# Fitting a nanobody to a bacterial PIN-like protein

A surface that mixes nonpolar patches with charged side chains and exposed backbone poses a chemical problem: a binder must cover the nonpolar parts without stranding polar groups that give up their water. The target here, a bacterial DUF5615 family PIN-like protein, offered such a surface to a nanobody. All structures and binding effects described here were predicted by computation, not measured.

Target sequence: MKLVVDESVDAGIVRALRLEGHEVLFVDEIAPGSPDVRVLAMAADHAAPLVTADKDFGELVFRQGKAHFGVLLLRLYGLREAEKAELVVSAMRSHGAEFPGAFSVLTPETLRIRPITTA

Starting nanobody: QVQLQESGGGLVQAGGSLRLSCAASGGTSNIRIMGWFRQAPGKEREFVAASNLRSGSTYYADSVRGRFTISRDNAKNTVYLEMNSLKPEDTAVYYCAAFVRDSGGDEGDTGYFFWGQGTQVTVSS

The two are predicted to dock like this:
């Protein structure tokens, strides 16, 4: 599926997602240094969830109400890159179609998916 | 306020076809994306298909690619979902969704999802 991945995500995760056949727009490759609000808008314009490790996207979405087509927030601090990649690939296999239109948080122990409600 | 009206749901046998429609009204000039989500009983809502109304680009969930086709009629502010080769696992309530940018897309300060009330699709084996 199509994903936008911001600069906070390890390159090894991007490679693993591409090996799974996902179309990854990696911000570091196409628009380095873009402000977070523009990254979120870019993902929305592609009807793609944003994959990020930057918790500040939660503030953009929930406090500031910025438009998004889905966010997958990775909270995988302390894991090796290969372990992070395995968890993200597994989440995409099991729940990938649930990430558009939802704000989701992936930890080593849990995946929480919160669908966007009507305004 | 954008309002979405779905139609075209119903009961169909496996291998059959249906066409869903979603007409948007009110404030429609700021709609960037229209699309379809579905929710089966006991499951989370999942993405099905979307069209970017400015670029014409289309996007599909992997489970429906090659079987479903999204199309649009911009003059009517309407999107269609043509569903072919239907399977029992396609049984769900199908929701139309519209993604709207507030200030015409500049800086992208705010935006909203609008959801239709849903139309039932039931695929019998």
């Amino acid at each position: 599926m199509k994903l936008v991945v911001d600069e906070s995500v390890d390159a090894g995760i991007v490679r693993a997602l591409r090996l799974e056949g996902h179309e990854v727009l990696f911000v570091d490759e196409i628009a380095p240094g873009s402000p977070d609000v523009r990254v979120l808008a870019m993902a929305a314009d592609h009807a793609a969830p944003l994959v990020t490790a930057d918790k500040d996207f939660g503030e953009l979405v929930f406090r500031q109400g910025k438009a998004h087509f889905g966010v997958l927030l990775l909270r995988l601090y302390g894991l090796r890159e290969a372990e992070k990649a395995e968890l993200v690939v597994s989440a995409m296999r099991s729940h990938g179609a649930e990430f558009p239109g939802a704000f989701s948080v992936l930890t080593p122990e849990t995946l929480r998916i919160r669908p966007i409600t009507t305004a | 306020q954008v309002q979405l009206q779905e139609s075209g749901g119903g009961l169909v046998q496996a291998g059959g076809s249906l066409r869903l429609s979603c007409a948007a009204s009110g404030g429609t000039s700021n709609i960037r994306i229209m699309g379809w989500f579905r929710q089966a009983p006991g499951k989370e809502r999942e993405f099905v298909a979307a069209s970017n109304l400015r670029s014409g680009s289309t996007y599909y969930a992997d489970s429906v690619r090659g079987r479903f086709t999204i199309s649009r009629d911009n003059a009517k502010n309407t999107v269609y979902l043509e569903m072919n080769s239907l399977k029992p696992e396609d049984t769900a309530v199908y929701y139309c969704a519209a993604f709207v940018r507030d200030s015409g897309g500049d800086e992208g300060d705010t935006g909203y999802f609008f959801w239709g009330q849903g139309t039932q699709v039931t695929v019998s084996s």

Numbering runs sequentially along each chain and follows no antibody scheme. Every mutation was made in the binder, on the best design so far, called the reference. At the start, binder F37, F47 and F113 gathered around target F69, while binder R32, I33 and N52 met target D45.

## 1. I33G and F113Y

Binder I33, in CDR1, packed against target D45 and A47, and binder F113, in CDR3, against target F69 and I116. Predicted binding by this variant trailed that of the reference by a wide margin, and it was dropped.

No reliable pose emerged. Glycine removes a packing side chain and tyrosine brings a hydroxyl to a nonpolar patch, so either could have been responsible.

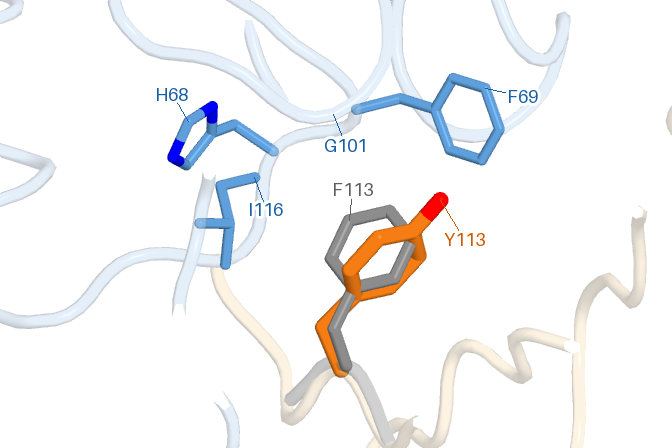
F113Y laid onto the earlier pose near target H68, F69, G101 and I116, with the old side chain gray, the new one orange and target residues blue. Dashes in these pictures mark polar contacts in a single prediction; the text follows the consensus of the predictions, so the two can differ.

## 2. F99Y and F113Y

Binder F99, in CDR3, lay against target A44, A67 and H68, and F113 against target F69 and I116. For this variant, expected binding was much weaker than the reference's, so the starting design stayed.

Again the binder could not be placed with confidence. Burying an unpartnered hydroxyl may have been costly. F113Y, common to both variants, was a suspect but was never tested alone.

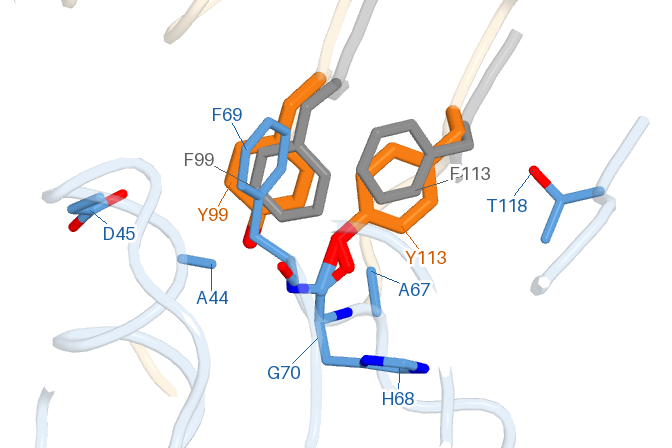
F99Y and F113Y with target A44, A67, H68 and F69.

## 3. R101L

Binder R101, in CDR3, only grazed target A41, D45 and A67. With R101L, predicted binding went up, and the variant became the reference.

Leucine merely brushed target A67, but other binder residues gained contacts: N52 hydrogen-bonded to the target D45 side chain, F99 packed on target F69, and D109 formed a backbone hydrogen bond with target A67. Removing a long, charged side chain with no firm partner probably let its neighbors settle.

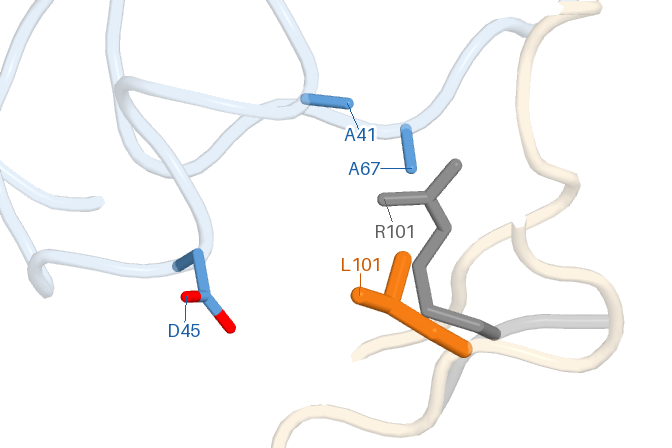
R101L with target A41, D45 and A67.

## 4. N52V

Binder N52, in CDR2, hydrogen-bonded to both the backbone and side chain of target D45. The N52V variant was modelled to engage the target far less strongly than the reference did, and was discarded.

Valine packed on target D45, H46 and A47, and binder I33 reached target F69. Valine's side chain cannot hydrogen-bond, however, and the added packing apparently did not repay the lost polar bonds.

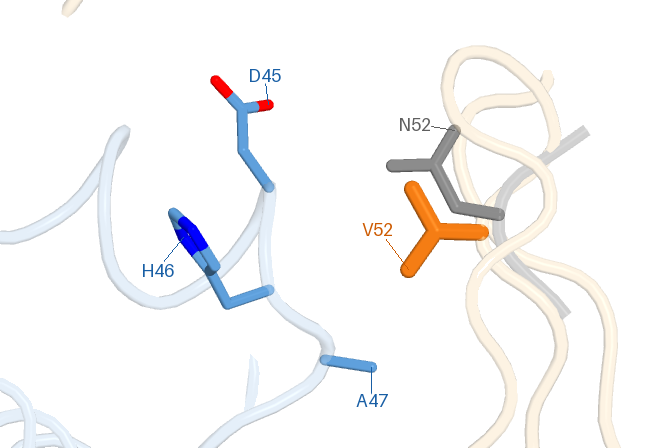
N52V with target D45, H46 and A47.

## 5. R32I and E107T

Binder R32, in CDR1, formed a salt bridge with target D45, while binder E107, in CDR3, lightly touched target V37 and K66. Relative to the reference, computed binding deteriorated sharply, and neither mutation was kept.

The complex had no dependable pose. Losing the salt bridge was a plausible cause, though the two mutations were not separated.

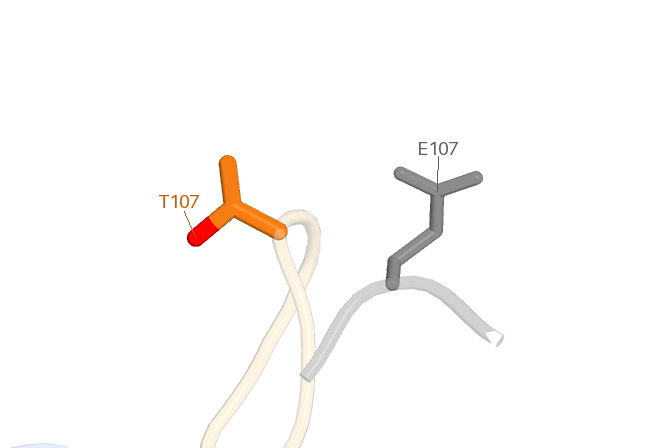
E107T laid onto the earlier pose, with no target residue near enough to draw.

## 6. R32S and D109P

Binder R32 again began paired with target D45, and binder D109, in CDR3, shared a backbone hydrogen bond with target A67. These mutations were predicted to render the binder much less potent, and the R101L design remained the reference.

The binder's position was uncertain. Serine cannot supply arginine's charge, and proline restricts the loop and lacks a backbone NH, so both were possible causes.

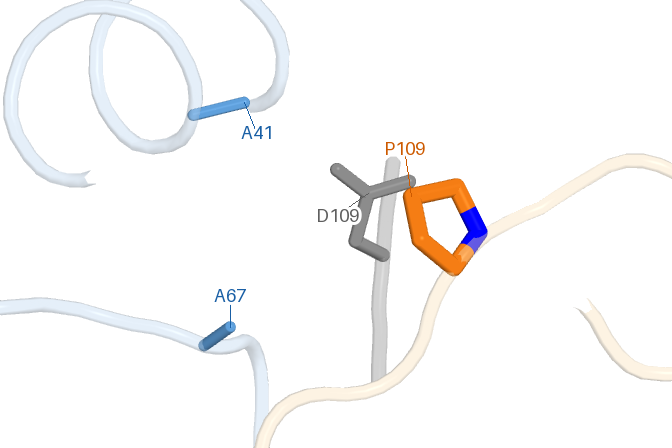
D109P laid onto the earlier pose near target A41 and A67.

## 7. S57K and G111T

Binder S57, in CDR2, had no consistent target contact, and binder G111, in CDR3, skimmed target A67. Predicted binding by this variant far surpassed that of the reference, which it replaced.

T111 packed on target A67 and hydrogen-bonded to its backbone, while K57 had no steady partner. The pose shifted: binder I33 gained target F69, and binder W115 bonded to the target I116 backbone, while binder Y59, D62 and D109 lost contacts with target K2, M1 and A67, respectively. Threonine's methyl and hydroxyl plausibly suited an alanine with exposed backbone, but the gain belonged to the pair.

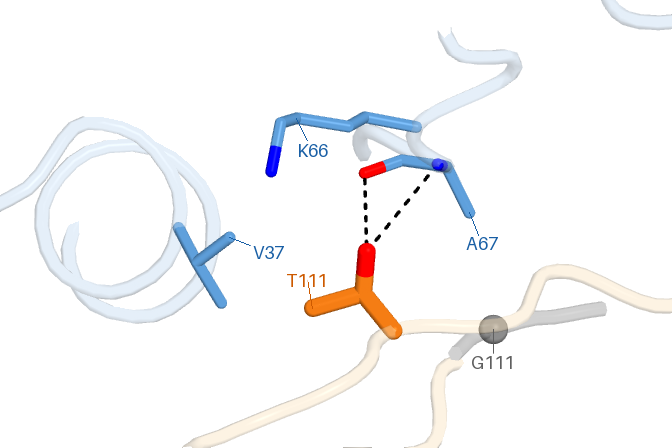
G111T with target V37, K66 and A67.

## 8. T110F

Binder T110, in CDR3, made no lasting contact with the target. For T110F, expected binding was far weaker than the reference's, and threonine stayed.

Phenylalanine only brushed target K66, so the contacts did not explain the loss. The large ring may have disturbed the loop next to binder T111.

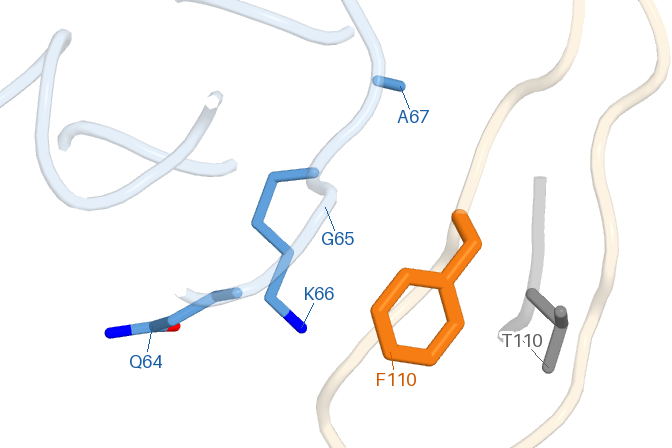
T110F, with the old binder laid onto the new pose, near target Q64, G65, K66 and A67.

## 9. Y59N and Y112F

Binder Y59, in CDR2, packed on target H46 and A47 and hydrogen-bonded to the target D45 backbone. Binder Y112, in CDR3, grazed target A67. With both mutations, predicted binding went up, giving a new reference.

N59 packed on target K2 and A47 and hydrogen-bonded to both backbones, whereas F112 made no regular contact. The pose moved again. Binder A50 gained target F69 and binder F47 gained target A97, but binder R32 lost its salt bridge, binder F37 left target F69 and P100, and binder E44 approached the like-charged target E98. A short amide may have fitted the exposed backbone better than a ring, although Y59N was not tested alone.

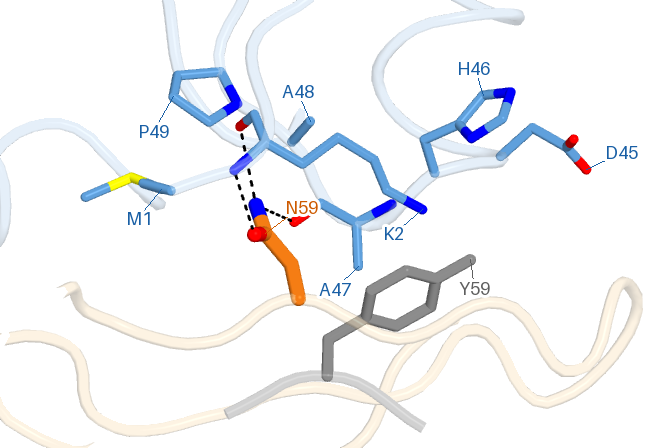
Y59N with target K2, D45, H46 and A47.

## 10. T58R and F112L

Binder T58, in CDR2, hydrogen-bonded through its backbone to target K2, and binder F112 had no steady partner. This variant was modelled to engage the target about as strongly as the reference did, and was not adopted.

R58 kept the backbone bond, which probably needed no particular side chain. L112 barely reached target T118, and binder T110 gained a backbone bond with target G65.

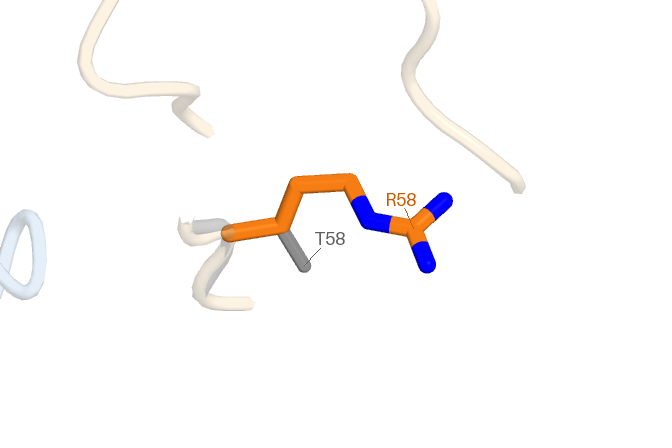
T58R, with no target residue near enough to draw.

## 11. G108Q and T110I

In CDR3, binder G108 lightly touched target Q64, and binder T110 did the same to target G65. Relative to the reference, computed binding persisted essentially unchanged, so neither mutation was carried forward.

Both new side chains made the same faint contacts, while binder R65 bonded to the target G21 backbone and binder T111 packed on target I116. Isoleucine shares threonine's branched shape, which may be why it was tolerated here although phenylalanine had not been.

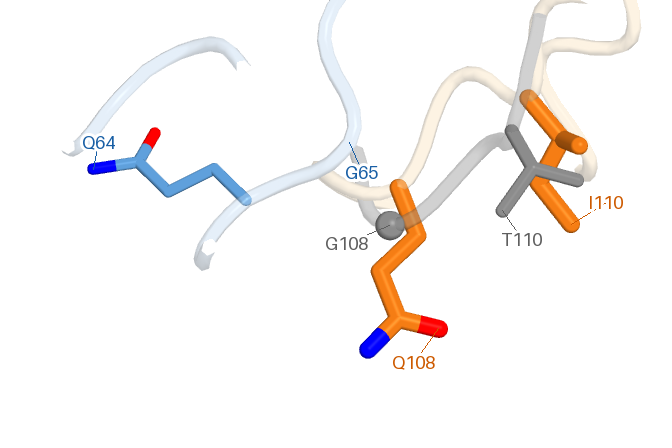
G108Q and T110I with target Q64 and G65.

## 12. A50V and F113I

Binder A50, in CDR2, rested on target F69, and binder F113 on target F69, G101 and I116. The mutations left the binder neither more nor less potent in the prediction, and the reference stood.

V50 still met target F69. I113 kept only target I116 among its packing partners but formed backbone bonds with target T117 and A119. Elsewhere, binder F99 gained target G101, while binder I33 and F47 lost some packing. These nonpolar replacements seemed to trade contacts evenly.

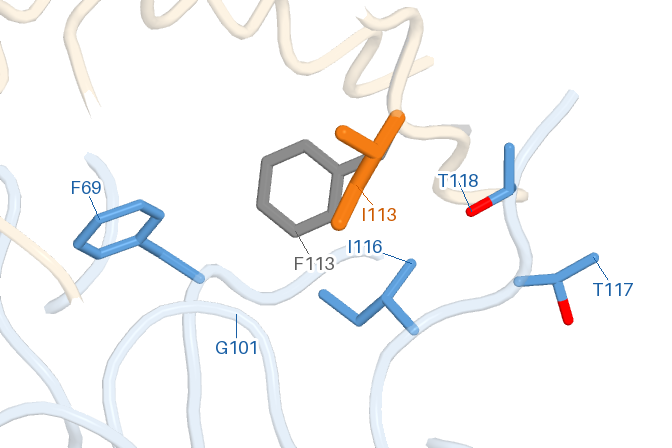
F113I with target F69, G101, I116, T117 and T118.

## 13. A50P and N52K

Binder A50 packed on target F69, while binder N52 packed on target D45 and hydrogen-bonded to the target A44 backbone. Predicted binding by this variant fell far behind that of the reference, and it was set aside.

No trustworthy pose was found. Proline could have distorted the strand entering CDR2, or lysine, despite the nearby acid, could have been too long to replace asparagine.

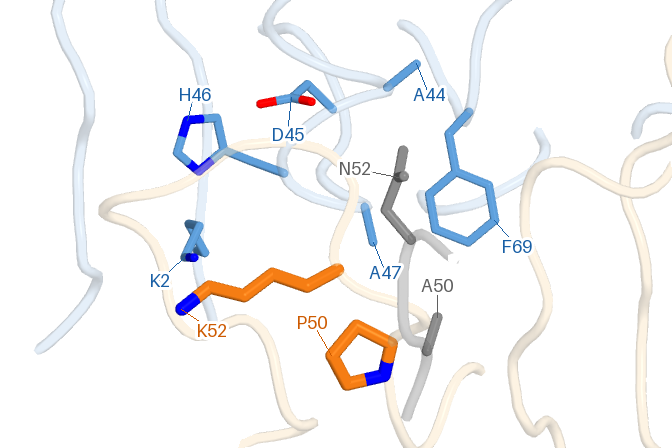
A50P and N52K laid onto the earlier pose near target A44, D45, H46, A47 and F69.

## 14. F112L

Binder F112 held no stable contact with the target. For F112L alone, expected binding was on par with the reference's, and phenylalanine was retained.

Leucine packed on A119, the target's last residue, a contact probably too peripheral to matter.

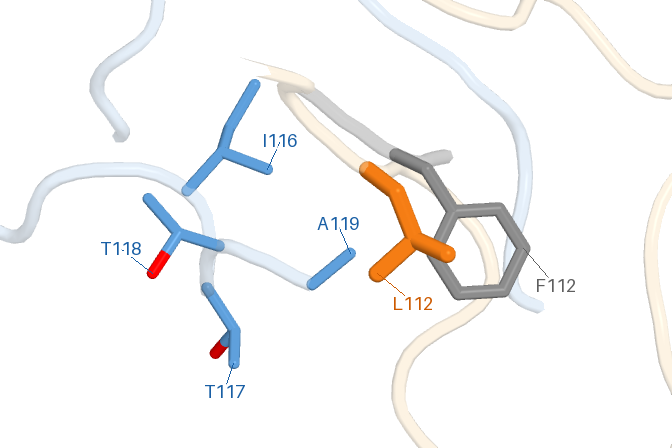
F112L with target I116, T117, T118 and A119.

## 15. E107L

Binder E107 just reached target K66. With E107L, predicted binding stayed put, and so did the reference.

Leucine grazed target Q64 instead, suggesting that the negative charge contributed little in this pose.

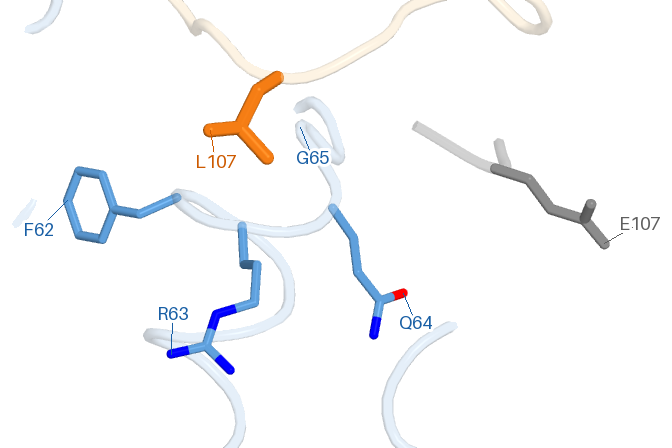
E107L, with the old binder laid onto the new pose, near target F62, R63, Q64 and G65.

## What this target wants from a binder

The best design was variant 9, which carried R101L, S57K, G111T, Y59N and Y112F and was predicted to bind far better than the start.

Final nanobody: QVQLQESGGGLVQAGGSLRLSCAASGGTSNIRIMGWFRQAPGKEREFVAASNLRSGKTNYADSVRGRFTISRDNAKNTVYLEMNSLKPEDTAVYYCAAFVLDSGGDEGDTTFFFWGQGTQVTVSS

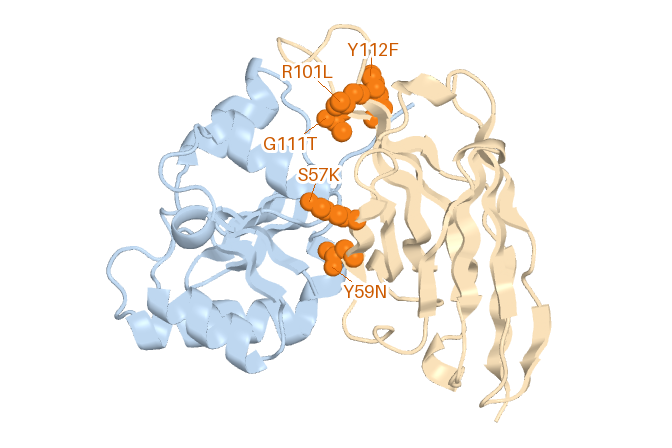
The final complex, with the target pale blue, the binder pale orange and side chains that differ from the start as orange spheres.

The predictions favored a nonpolar cover for target F69, supplied by binder I33, F47, A50, F99 and F113. Valine at binder position 50 and isoleucine at 113 were tolerated together. Near target A67, the favored binder residues were leucine at 101 and threonine at 111, the latter introduced with S57K.

Beside this patch, the predictions favored polar partners. Binder N52 bonded to the backbone of target A44, and binder N59 to those of target K2 and A47. In the confidently modelled final complex, binder K57 formed a salt bridge with target D45, which binder R32 no longer did. Binder positions 58, 107, 108 and 112 accepted some changes without predicted gain.

The clearest things to avoid were valine in place of binder N52 and a bulky ring at binder position 110. The predictions also disfavored variants with tyrosine at binder 99 or 113, glycine at 33, proline at 50 or 109, lysine at 52, or loss of R32 while it still bridged to the target, though each of these was tested only alongside another mutation.